# Editing an antibody against a MazG nucleotide pyrophosphohydrolase domain protein

The starting design was an antibody Fv modelled against a MazG nucleotide pyrophosphohydrolase domain protein from Planctomycetota. All structures and binding effects here were computed, not measured in a laboratory.

Target sequence: MNREPNNADRAAWAENALEVFTVETYCGRYPRNLERDDLETAVGDLIADLLHYANRKGLDTDEILRSASFHFEAELAEEAQNV

Starting design: VH: EVQLVESGGGLVQPGGSLRLSCAASGFTISNHFMNWVRQAPGKGLEWVGEIQNKLLGGTTHYAESVKGRFTISRDDSKNSLYLQMNSLKTEDTAVYYCARIAPMATSPSGVAVYFDPWGQGTTVTVSS VL: DIVMTQTPLSLSVTPGQPASISCKSSQSLLEENGTDGLNWVLQKPGQSPQRLIYEASKRFSGVPDRFSGSGSGTDFTLKISRVEAEDVGVYYCMQLRPPLTFGQGTKLEIK

HC and LC mark the binder's heavy and light chains, and residues without a chain label belong to the target. Numbering runs sequentially along each chain.

The antibody sat mainly on a helical stretch of the target. HC F33, HC I101, HC P103, HC V111 and HC V113 surrounded F70. Nearby, R66 formed a salt bridge with HC E50 and hydrogen-bonded to the backbone of LC L96. Further hydrogen bonds joined HC N53 to S69 and HC H32 to E73, while HC P108 reached E4, P5 and R10.

Each variant was made from, and compared with, the best design so far, called the baseline.

## HC F33→Y, HC L56→Q and LC P98→L

With these edits, the baseline was predicted to remain by far the better binder. HC F33 had rested against R66 and F70, HC L56 against L65 and S69, and LC P98 against R66. The variant could not be placed reliably. Added polarity at greasy contacts may have hurt, but no single edit could be blamed.

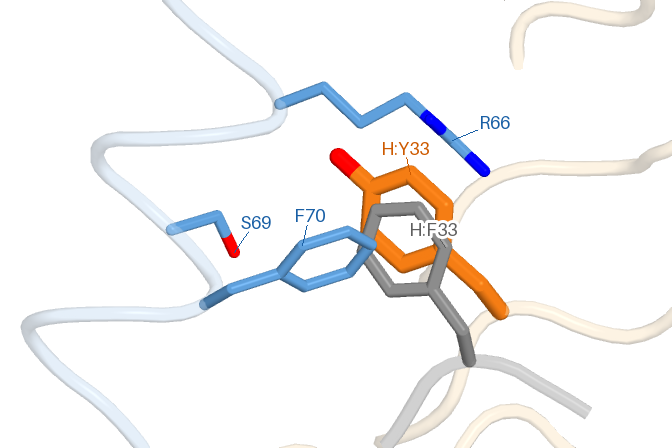
HC F33→Y near R66, S69 and F70, with the old side chain gray, the new one orange and target residues blue. Dashes in these pictures mark polar contacts in a single prediction; the text goes by what most predictions agree on, which may be fewer bonds.

## HC N53→D

With this CDR-H2 edit, predicted affinity fell sharply. The asparagine had hydrogen-bonded to S69, and the variant had no dependable pose. Aspartate is similar in size, but its side chain cannot normally donate a hydrogen bond, and its charge may have been unwelcome near E73.

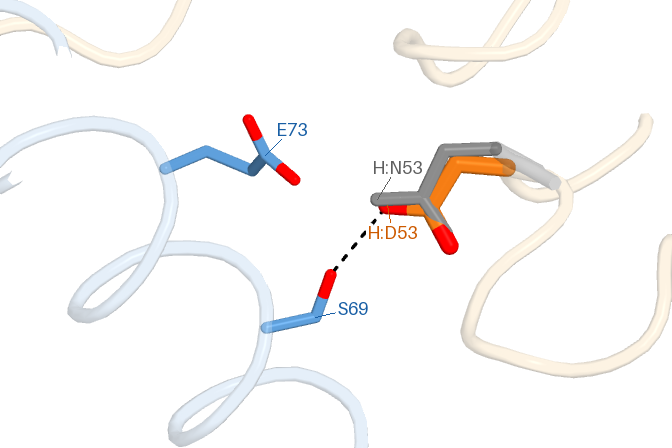
HC N53→D beside S69 and E73.

## HC P103→A

This CDR-H3 edit strengthened modelled binding and was carried forward. Alanine kept the proline's contacts with F70 and E73, added A74, and made a backbone hydrogen bond to E73. HC V111 also reached A74. Replacing proline frees a backbone NH and relaxes the chain, which probably let the loop settle against the helix.

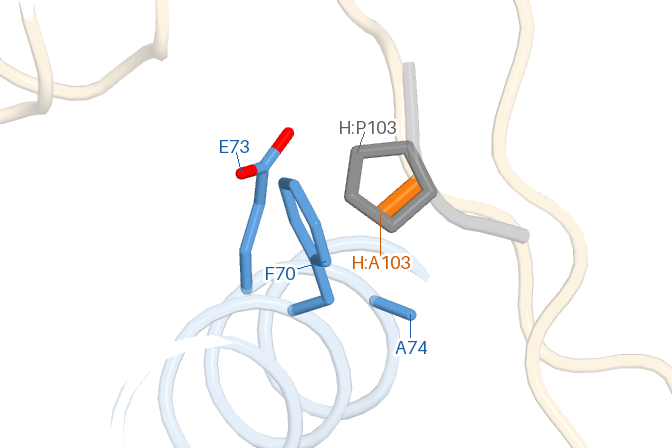
HC P103→A with F70, E73 and A74.

## HC A103→R, HC P108→G and LC L96→Q

With these edits, the computed association deteriorated greatly. HC A103 had fitted against F70, E73 and A74, HC P108 had touched P5, and the LC L96 backbone had bonded to R66. No trustworthy pose emerged to show which change mattered.

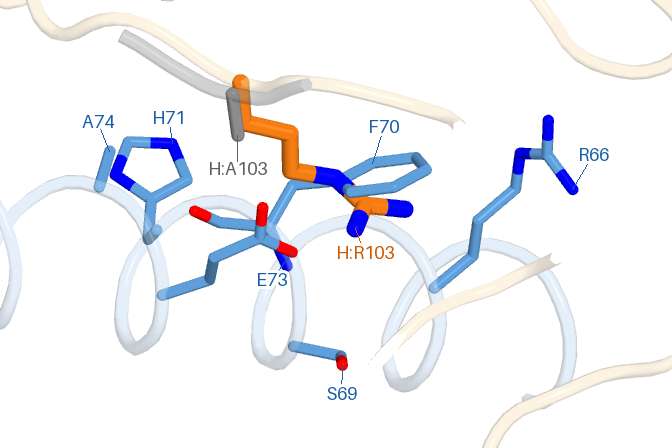
HC A103→R, overlaid on the earlier pose, near F70, H71, E73 and A74.

## HC A103→R

Arginine alone also left the baseline far ahead in predicted binding. The alanine's close fit gave way to an uncertain pose, so this edit was damaging even without the other two. Although arginine could in principle pair with E73, the site probably lacked room for it.

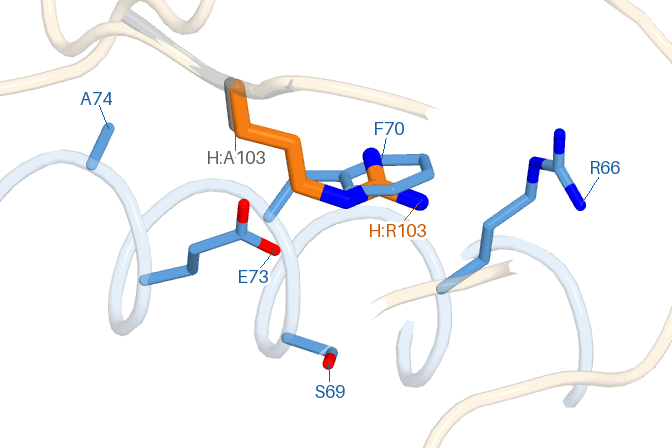
HC A103→R, laid onto the earlier pose, beside F70, E73 and A74.

## HC I101→D, HC A103→H and LC L100→D

With this combination, modelled affinity dropped steeply. HC I101 and HC A103 had both pressed against F70, while LC L100 only grazed R66. The variant found no convincing placement. Burying a carboxylate beside an aromatic ring is costly, and histidine may have crowded the alanine's site, but neither effect was isolated.

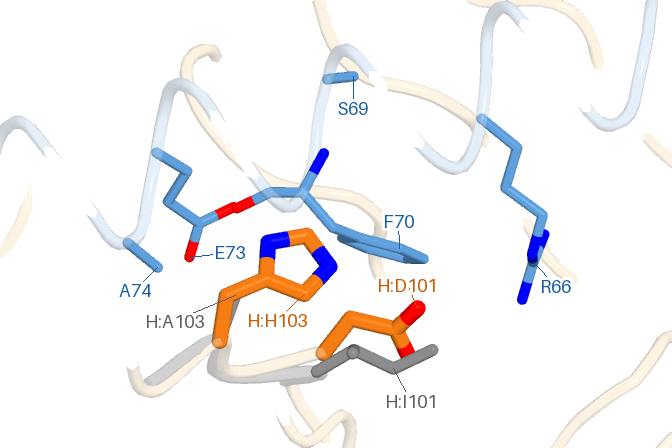
HC A103→H and HC I101→D, superimposed on the earlier pose, around F70 and E73.

## HC A102→G

This CDR-H3 edit weakened predicted binding. Both residues made only marginal contact with E73, yet HC A103 lost its backbone bond to E73 and HC V111 lost contact with A74. Glycine's flexibility may have loosened the loop that positioned them.

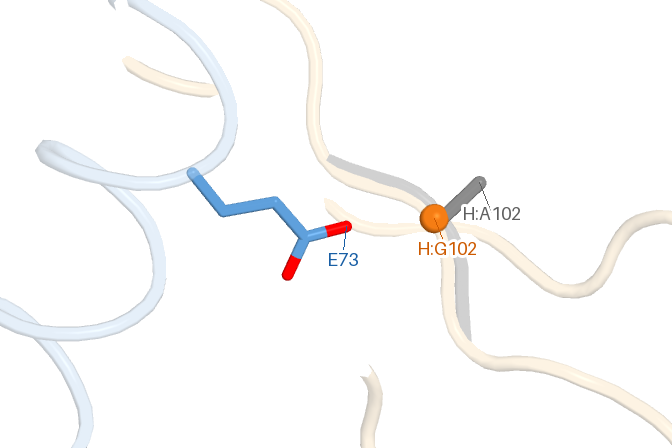
HC A102→G near E73.

## HC M104→W

With tryptophan at this CDR-H3 position, the modelled association worsened. Like methionine, it only brushed A74, so the larger side chain bought no additional packing. The contacts did not explain the decline.

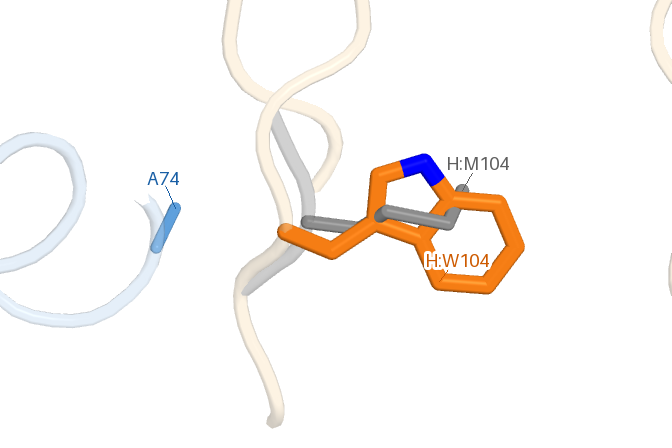
HC M104→W near A74.

## HC L55→F

After this CDR-H2 edit, the baseline was still expected to be the better binder. Leucine had lain against S69, whereas phenylalanine held no consistent contact, and HC V111 came away from A74. The rigid ring may have fitted less well than the branched leucine.

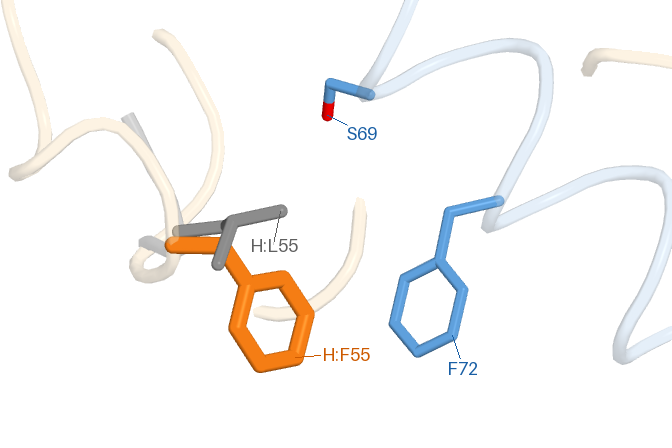
HC L55→F with S69 and F72.

## HC L55→G, HC G110→P and LC P98→G

With these edits, computed affinity fell a long way. HC L55 had touched S69 and LC P98 had touched R66, while HC G110 skimmed H71. The variant's pose was unresolved. The glycines removed packing surface and the proline restricted the CDR-H3 backbone, and either could have contributed.

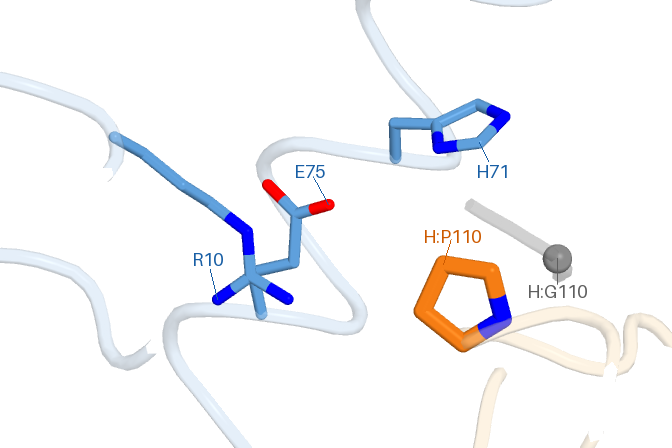
HC G110→P, overlaid on the earlier pose, near R10, H71 and E75.

## HC F33→Y, HC L55→K and HC S109→I

This set greatly weakened predicted binding. HC F33 had spanned R66 and F70, HC L55 had met S69, and HC S109 had scarcely reached H71. The new contacts could not be assigned reliably. Tyrosine had now appeared at HC position 33 in two poor variants, suggesting that its hydroxyl did not fit, though it was never tested alone.

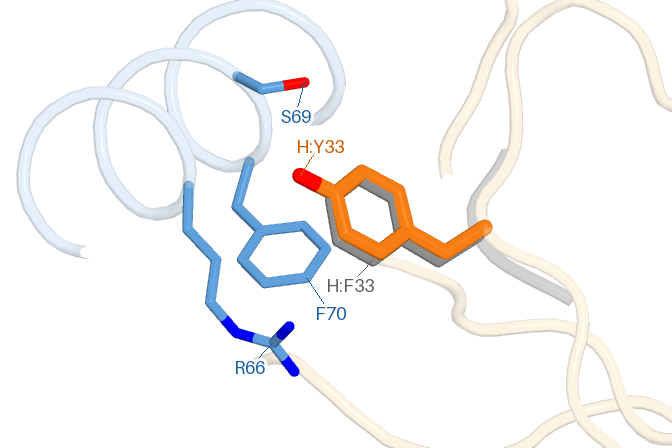
HC F33→Y, laid onto the earlier pose, beside R66, S69 and F70.

## HC F33→T, HC I101→Q and HC M104→E

With these edits, the predicted association deteriorated severely, leaving no credible pose. HC F33 and HC I101 had both enclosed F70, so polar replacements plausibly stripped away its hydrophobic cover. HC M104 had hardly touched A74, but glutamate there also brought negative charge toward an acidic stretch.

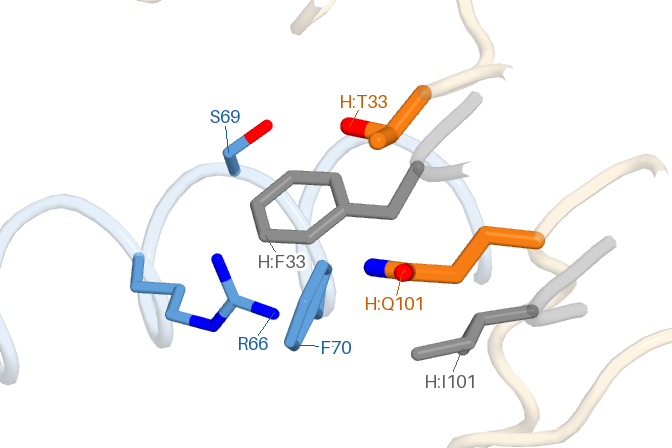
HC I101→Q and HC F33→T with R66, S69 and F70.

## HC L56→F

Against this CDR-H2 variant, the baseline remained much the better binder in the model. Leucine had nestled against L65 and S69, and with phenylalanine the complex had no well-defined arrangement. Both residues are hydrophobic, so size or shape was the likelier problem.

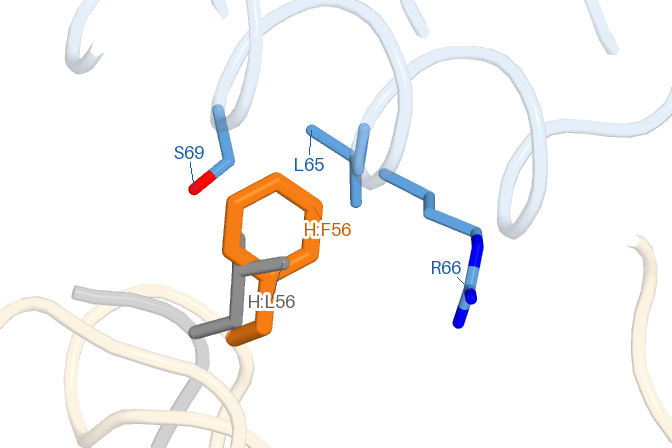
HC L56→F, superimposed on the earlier pose, near L65, R66 and S69.

## LC P98→L

With this CDR-L3 edit, predicted affinity rose, and the variant became the baseline. Leucine kept the packing against R66 and added a backbone hydrogen bond to E63, plausibly through the NH that proline lacks. HC F33 gained contact with S69, and HC A105 with A74 and E78, although HC A103 lost its bond to E73.

The same edit had been part of the first variant. Its accompanying HC edits now looked the likelier cause of that setback, though the baseline had since changed.

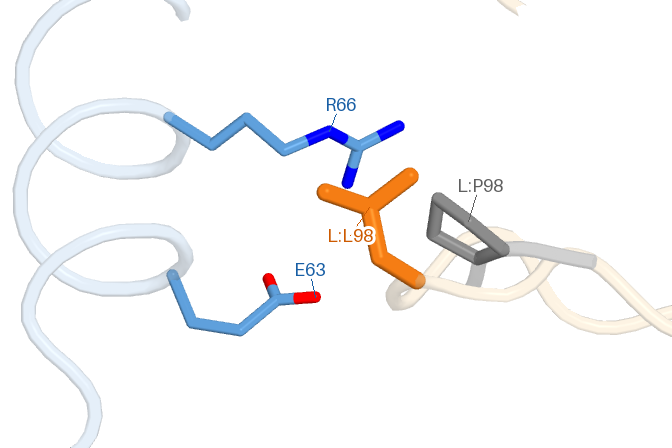
LC P98→L beside E63 and R66.

## HC Q52→Y

This CDR-H2 edit left modelled binding about as it was and was not kept. Glutamine had only grazed R66, whereas tyrosine lay against D62 and R66 and hydrogen-bonded to D62. However, E63 lost both its packing with LC R97 and its bond to LC L98, so gains and losses may have cancelled.

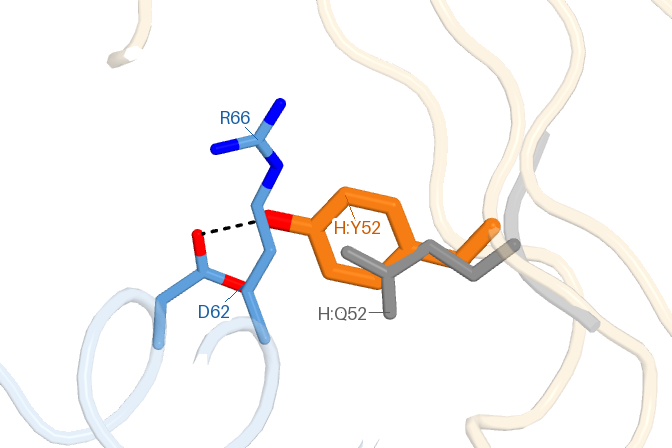
HC Q52→Y with D62 and R66.

## HC N31→D, HC A105→K and LC L96→F

With these edits, the computed association improved, and all three were carried forward. In CDR-H3, HC A105 had touched A74 and E78. Lysine instead lay along E75 and E78 and formed a salt bridge with E75, despite approaching the positive R10.

HC D31, like the asparagine, barely reached E73, and LC F96 preserved the backbone bond to R66. The salt bridge was the most visible explanation, but no variant isolated it.

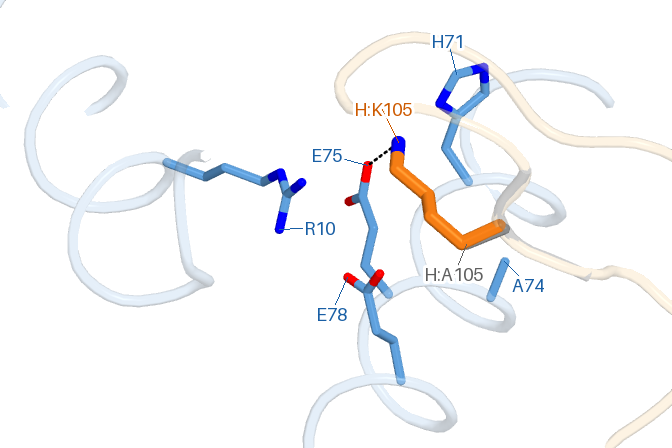
HC A105→K among R10, A74, E75 and E78.

## HC Q52→Y on the updated baseline

When tyrosine was tried again, it roughly matched the baseline in predicted binding and was again left out. It replaced glutamine's glancing contact with the same D62 bond and packing on D62 and R66. This time only the contact between LC R97 and E63 was lost. Extra contacts did not guarantee a better prediction.

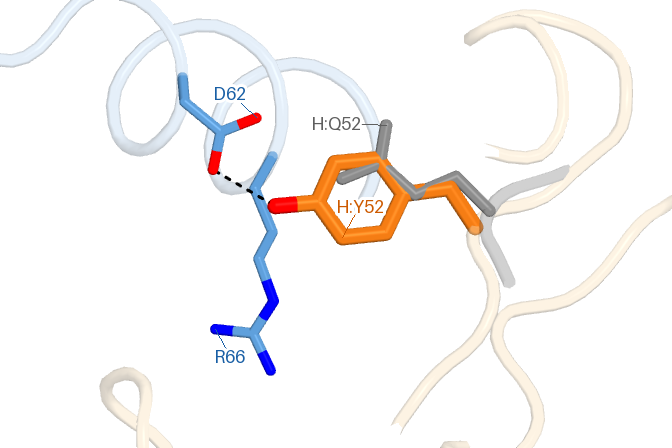
HC Q52→Y beside D62 and R66.

## The final design

The best design carried HC N31→D, HC P103→A, HC A105→K, LC L96→F and LC P98→L. It was predicted to bind far better than the start, and its interface was modelled with confidence.

Final design: VH: EVQLVESGGGLVQPGGSLRLSCAASGFTISDHFMNWVRQAPGKGLEWVGEIQNKLLGGTTHYAESVKGRFTISRDDSKNSLYLQMNSLKTEDTAVYYCARIAAMKTSPSGVAVYFDPWGQGTTVTVSS VL: DIVMTQTPLSLSVTPGQPASISCKSSQSLLEENGTDGLNWVLQKPGQSPQRLIYEASKRFSGVPDRFSGSGSGTDFTLKISRVEAEDVGVYYCMQFRLPLTFGQGTKLEIK

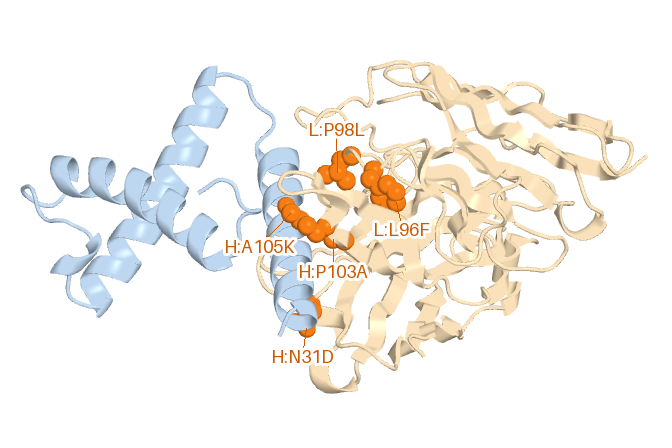
The final complex, with the target pale blue, the binder pale orange and side chains that differ from the start as orange spheres.

## What the predictions favored

The predictions favored a hydrophobic enclosure for F70, built from HC F33, HC I101, HC A103, HC V111 and HC V113. At HC position 103, small alanine beat both proline and arginine. Leucine suited HC positions 55 and 56, which finally lay against F72 and against L65 and S69, respectively.

Polar partners ringed this core: acidic HC E50 for R66, neutral HC N53 for S69, HC H32 for E73 and framework HC H61 for D62. The backbones of LC F96 and LC L98 bonded to R66 and E63. At the edge, a long, positive HC K105 paired with E75, though its benefit was seen only in combination.

The single changes to avoid were aromatic bulk at HC positions 55, 56 and 104, aspartate at HC 53, glycine at HC 102 and arginine at HC 103. Combinations that put polar residues around F70 also fared badly. Overall, the models preferred close-fitting side chains on the helix, and residues other than proline at HC 103 and LC 98.